# Editing a minibinder against a rhodanese domain-containing protein

The starting design was a 63-residue helical minibinder that lay against a rhodanese domain-containing protein with its first and third helices.

Target sequence: MNTHRSSTPEPARSIAEVLAESRRGIDRIAPADLPALQKDGAHVIDIRAAVTRDVEGHIPGAVVVDRLVLEWRLDPTGPDRMADAPEIGDLVVVVCNEGFASSLAARDLRQLGLTATDLDGGFRAWASAGLPTEPEPTRLVA

Starting binder: MRRTFQELLLEAVRRALRRRRRRGRPLSPEVRAAVEEMERAVARGEDNVFPFYLKAWRALRRG

Folding the sequences together gives this model.
């Protein structure tokens, strides 16, 4: 008699649930672990806005890519791919201010086949841990 | 057919392996062991295989 299950709308999810889902099946990178991974060839991609980066500083060796164009600059198959972009299989670590938007960005990059995760706690956790910062970006991609 | 993330991670390691073999570089015992460990984790259906990916990826970058 009851066949309603297939016609029932899925409930809306909160941003907390969406964030938790975006982190399933992957581990986030702690600030203390990032320097060694970067030395081993991990790509650190900083998606923070210029106004924040200019005030708070930059992770040495990170490549700045505007969040609005991130997917195009990193798409392995796309015509707008940046020079020396991560290859399929390379580790990509996305950095935002506090580690929220970067989890969603990393999820979006994974849909392109990239092995992308994010920095747990973002740039501010990196800085609070006393890790090195520089006033200028190592590289800024338009 | 959409691949699971675990399948994508394993394919990433296998691509790196194929690139290394095409360059004529031998697999160190560390690299072989890490890759085999990851293959077993994926075969077991582990929910999160990223620690195994990371171990294998680091071994490949060093060897």

On the binder's third helix, Phe50 rested against target Ile26, Asp27, Ile29 and Leu91, and Tyr53 hydrogen-bonded to the target backbone at Gly89 and Leu91. Binder Trp57, Arg58, Arg61 and Arg62 gathered around target Asp40. From the first helix, Phe5 touched target Gly25, Ile26 and Arg110, while Arg15 met target Ile88.

Every structure and binding outcome here was computed, and none was measured. Each design was built from, and compared with, the best one so far, called the reference.

## 1. Pro51→Tyr

The binder was altered by Pro51→Tyr, and its predicted grip loosened greatly. The proline had rested against target Asp27. No reliable pose emerged with tyrosine, whose ring may have been too bulky there. The starting design remained the reference.

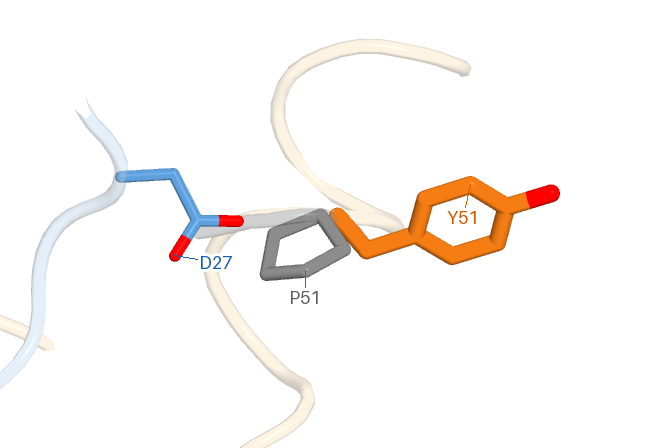
Pro51→Tyr laid onto the earlier pose beside target Asp27, with the old side chain gray, the new one orange and target residues blue. Each close-up shows one of several predicted models, with close polar atoms joined by dashes; the description keeps to bonds found in a majority of the models.

## 2. Phe50→His

Once Phe50→His was in the sequence, predicted affinity was far lower. Phenylalanine had occupied a largely hydrophobic patch including target Ile26, Ile29 and Leu91. The variant could not be placed with confidence, suggesting that a smaller, polar ring suited this patch poorly. Phe50 stayed.

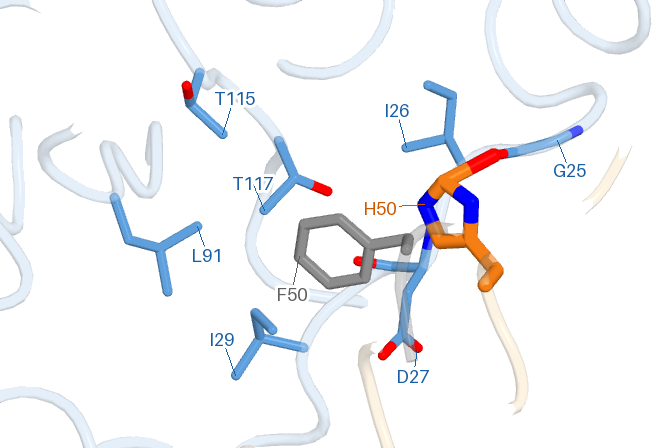
Phe50→His with target Ile26, Asp27, Ile29 and Leu91.

## 3. Asp47→Pro and Arg62→Glu

With Asp47→Pro and Arg62→Glu made, the modelled interaction was severely undermined. Binder Asp47, in a loop, had only grazed target Gly25, whereas Arg62 had formed a salt bridge with target Asp40. Glutamate could repel that aspartate and proline could distort the loop, but the pose was uncertain and neither edit was tested alone. Both were dropped.

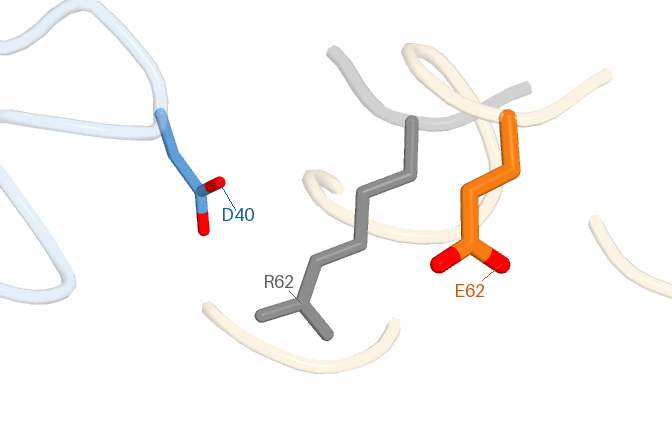
Arg62→Glu beside target Asp40.

## 4. Leu8→Arg

Leu8→Arg tightened the binder's predicted grip. Leucine, on the first helix, had just brushed target Arg110, and arginine made no lasting target contact, so the contacts did not explain the gain. This design became the reference.

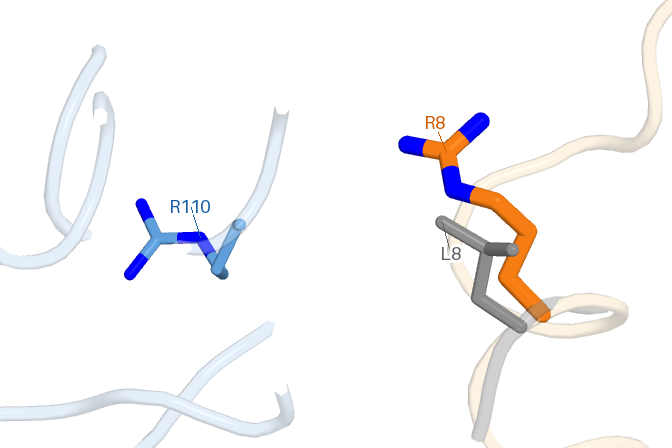
Leu8→Arg near target Arg110.

## 5. Arg19→Lys and Leu54→Pro

With Arg19→Lys and Leu54→Pro in the sequence, expected affinity fell sharply. In the reference, binder Arg19 formed salt bridges with target Glu87 and Asp90 and a hydrogen bond to the Ile88 backbone, while binder Leu54 touched target Leu37. The variant had no dependable pose. Lysine may have been unable to sustain that network, or proline may have disrupted the third helix. Neither was kept.

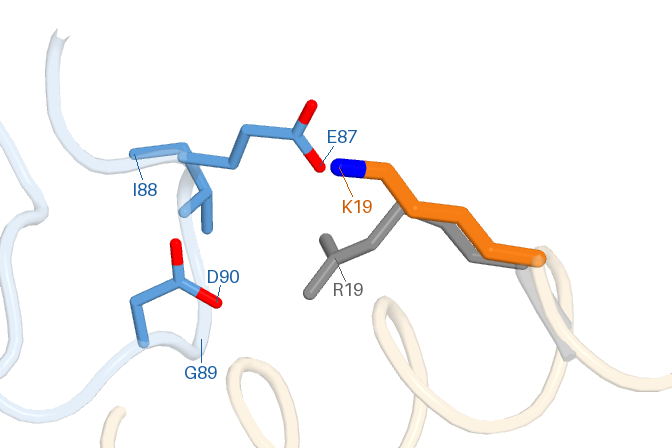
Arg19→Lys laid onto the earlier pose, with target Glu87, Ile88, Gly89 and Asp90.

## 6. Ala16→Leu

Once Ala16→Leu was made, the computed interaction strengthened. Alanine, on the first helix, had made no steady contact, but leucine reached target Gly89. Glycine leaves its backbone accessible, and the longer nonpolar side chain probably filled the space above it. The new reference carried Arg8 and Leu16.

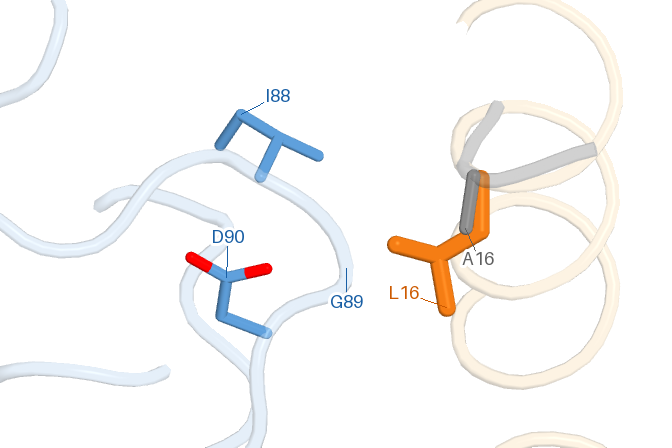
Ala16→Leu with target Ile88, Gly89 and Asp90.

## 7. Arg15→Lys

Altering the binder by Arg15→Lys left its predicted grip about as it was. Both side chains lay against target Ile88, suggesting that either hydrocarbon stem could serve. The reference kept Arg15.

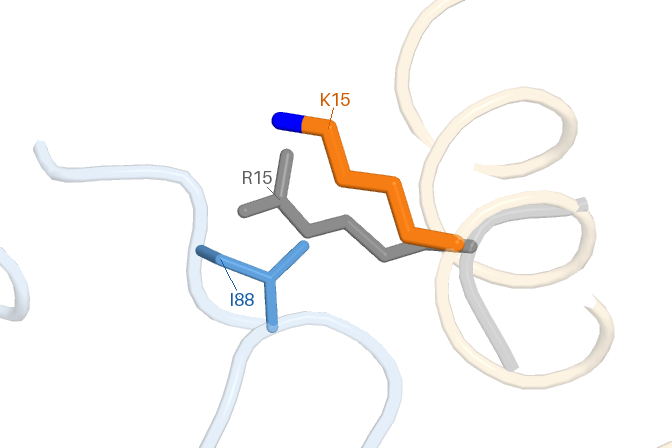
Arg15→Lys beside target Ile88.

## 8. Phe5→Glu and Val31→Ile

Once Phe5→Glu and Val31→Ile were in the sequence, predicted affinity was higher. Binder position 5 traded packing against target Gly25, Ile26 and Arg110 for a salt bridge with that arginine. Position 31, on the second helix, had no stable target contact before or after. Either charge pairing or better packing within the binder might have helped, and both edits entered the reference.

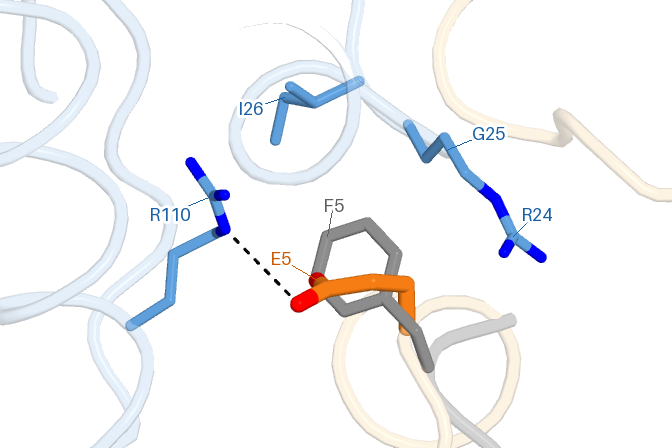
Phe5→Glu with target Arg24, Gly25, Ile26 and Arg110.

## 9. Trp57→Lys

Trp57→Lys badly undermined the modelled interaction. Tryptophan had covered target Leu37, Asp40, Gly41, Ala42 and Leu91. Lysine touched Leu91 and hydrogen-bonded to the Asp40 backbone, but binder Arg58 and Arg62 lost their salt bridges to that aspartate. A broad ring apparently both covered this surface and steadied its neighbors. Trp57 stayed.

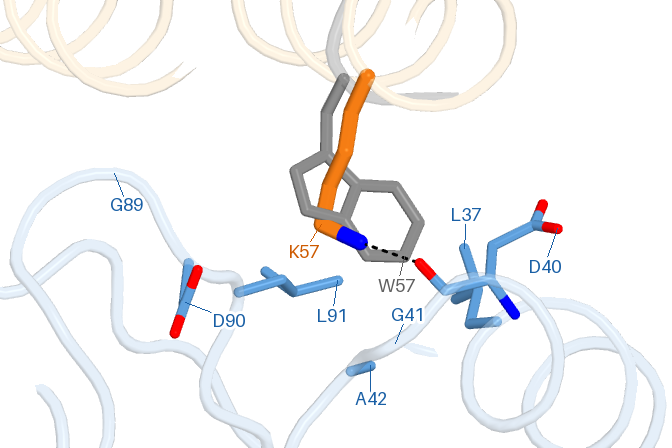
Trp57→Lys with target Leu37, Asp40, Gly41, Ala42 and Leu91.

## 10. Trp57→Phe

The binder was altered by Trp57→Phe, and its expected grip stayed much the same. Phenylalanine no longer reached target Leu37 but kept the other contacts, and binder Arg61 gained a salt bridge with target Asp90. Set beside the lysine result, this suggested that an aromatic face mattered more than tryptophan itself. The reference was unchanged.

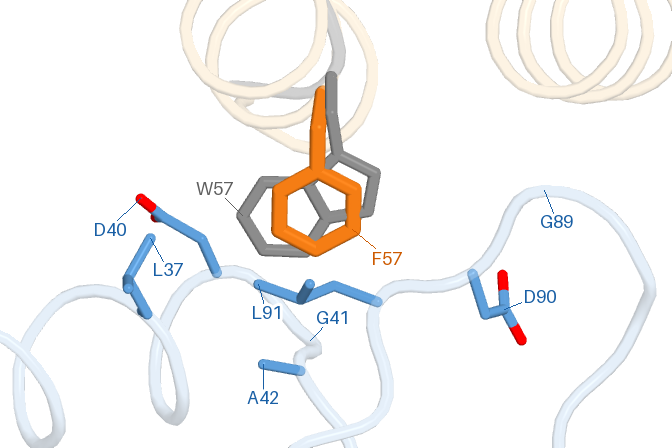
Trp57→Phe with target Leu37, Asp40, Gly41, Ala42 and Leu91.

## 11. Arg8→Lys

With Arg8→Lys in the sequence, computed affinity was essentially unchanged. Arginine had skimmed target Arg110 and Gln111 in the reference, and lysine skimmed only Arg110, as befitted a peripheral position. The binder retained Arg8.

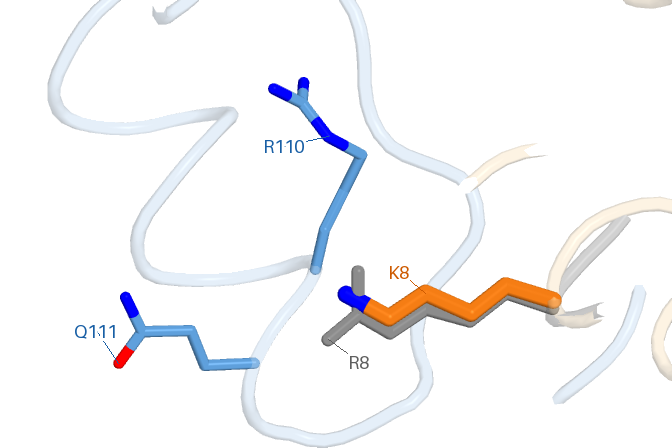
Arg8→Lys near target Arg110 and Gln111.

## 12. Glu5→Phe and Trp57→Lys

Once Glu5→Phe and Trp57→Lys were made, the predicted interaction was much weaker. The binder shifted, bringing Phe5 against target Ile26, Asp27, Thr115 and Thr117 in place of the Arg110 salt bridge. Lys57 contacted only target Asp40, and binder Leu16 and Arg19 let go of target Gly89 and Glu87, respectively. Lys57 had been damaging alone, so it probably contributed here. Both edits were discarded.

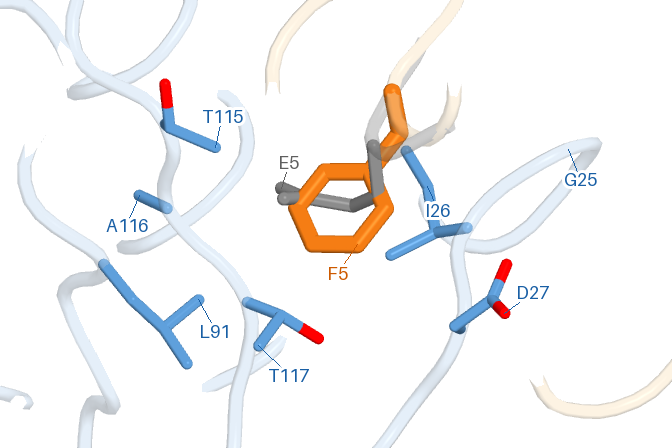
Glu5→Phe, with the old binder laid onto the new pose, near target Ile26, Asp27, Thr115 and Thr117.

## 13. Leu16→Gly and Phe50→His

Leu16→Gly and Phe50→His together greatly loosened the modelled grip, and no convincing pose was found. Glycine removed the side chain that had met target Gly89, but histidine at the patch around target Ile26 and Leu91 could have explained the loss alone. The reference stood.

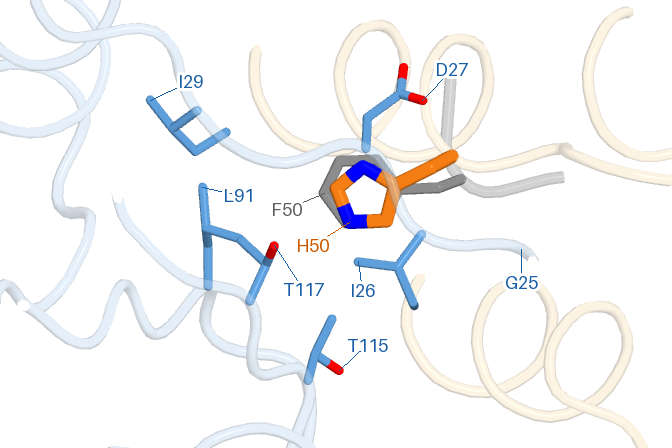
Phe50→His amid target Ile26, Asp27, Ile29 and Leu91.

## 14. Arg8→Gln

With Arg8→Gln in place, predicted affinity was about the same. Glutamine replaced a glancing contact with a hydrogen bond to the backbone of target Arg110, while binder Glu5 lost its salt bridge to that residue. The changes may have offset each other, or both may have mattered little. Arg8 remained.

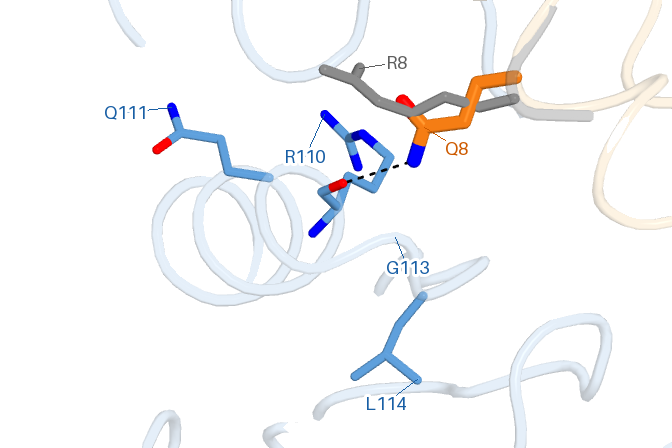
Arg8→Gln with target Arg110, Gln111, Gly113 and Leu114.

## 15. Leu16→Tyr and Arg61→Asn

Once Leu16→Tyr and Arg61→Asn were made, the computed interaction was strongly undermined. Tyrosine still lay against target Gly89. The shorter asparagine lost arginine's hydrogen bond to the target Asp40 backbone, and binder Trp57 parted from target Leu37. Either the added bulk or the lost bond could have been responsible, and neither edit was adopted.

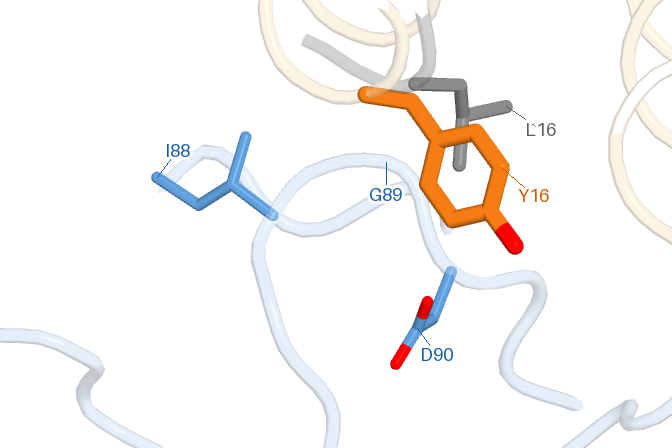
Leu16→Tyr with target Ile88, Gly89 and Asp90.

## 16. Leu16→Ser and Trp57→Arg

The binder was altered by Leu16→Ser and Trp57→Arg, and its predicted grip became far looser. Polar side chains replaced the leucine on target Gly89 and the ring spanning target Leu37 and Leu91, and no trustworthy pose remained. Lost packing at either site was a plausible cause. Both edits were set aside.

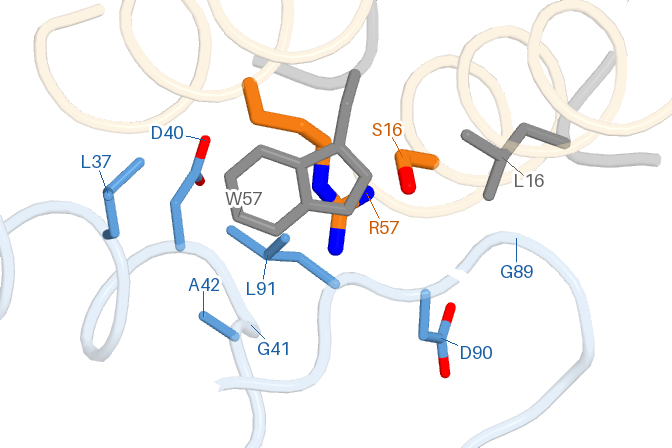
Trp57→Arg and Leu16→Ser with target Leu37, Asp40, Gly89 and Leu91.

## 17. Glu5→Phe and Phe50→His

With Glu5→Phe and Phe50→His in the sequence, expected affinity was much lower. The edits removed the salt-bridge partner of target Arg110 and the nonpolar ring against target Ile26 and Leu91. As in every design carrying His50, the pose was uncertain, pointing to histidine as a sufficient cause. The reference held.

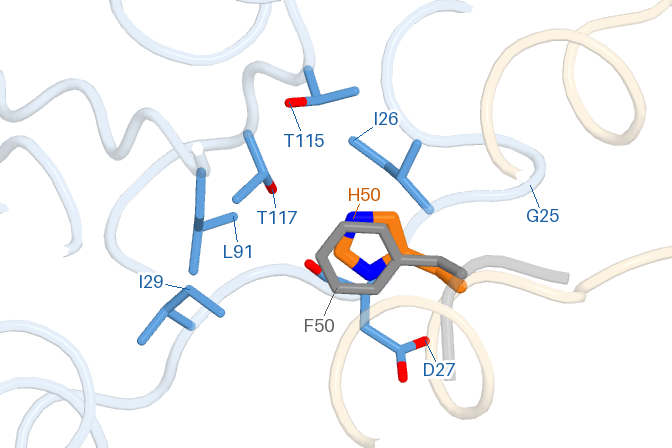
Phe50→His beside target Ile26, Asp27, Ile29 and Leu91.

## 18. Leu16→Lys

Leu16→Lys severely undermined the predicted interaction. Lysine still touched target Gly89 and added a salt bridge with Asp90. However, binder Arg19 lost its own bridge to Asp90, and binder Tyr53 lost its hydrogen bond to target Leu91. The new charge seemed to compete with an existing network, and Leu16 was kept.

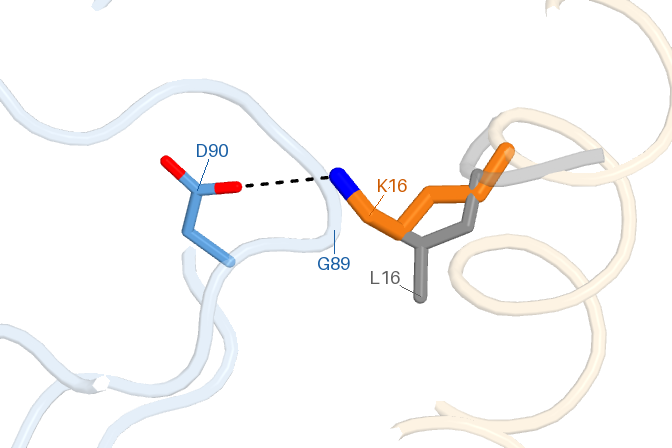
Leu16→Lys with target Gly89 and Asp90.

## The final design and what the target wanted

Design 8 was the best overall, with far better predicted binding than the start and a confidently modelled interface. It carried Phe5→Glu, Leu8→Arg, Ala16→Leu and Val31→Ile.

Final binder: MRRTEQERLLEAVRRLLRRRRRRGRPLSPEIRAAVEEMERAVARGEDNVFPFYLKAWRALRRG

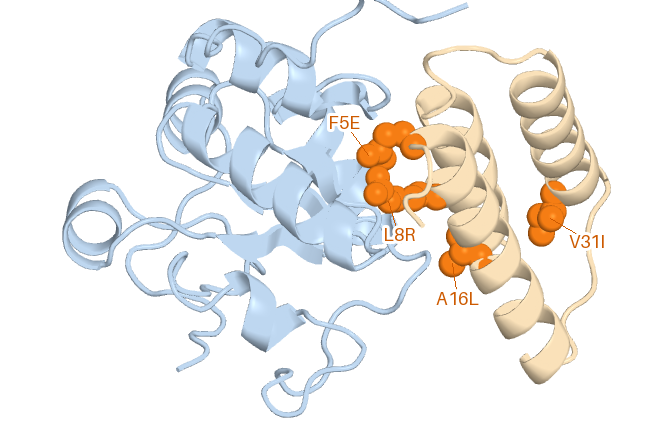
The final complex, with the target pale blue, the binder pale orange and side chains that differ from the start as orange spheres.

The predictions favored aromatic anchors on the binder's third helix: phenylalanine at 50, against target Ile26 and Leu91, and tryptophan or phenylalanine at 57, over target Gly41 and Ala42. On the first helix, they favored nonpolar leucine at 16, against target Gly89. Around these, the best model retained Tyr53's hydrogen bonds to the target backbone, Arg19 facing target Glu87 and Asp90, and Arg58, Arg61 and Arg62 facing target Asp40, although none of these binder residues was edited alone.

The edges were more tolerant. Binder position 8 preferred arginine, lysine or glutamine to leucine, and position 15 accepted arginine or lysine. Glu5 and Ile31 were favored as a pair, with their separate contributions unknown. The predictions argued against histidine at 50, tyrosine in place of Pro51, and lysine at 57 or 16, even where lysine offered a new polar contact.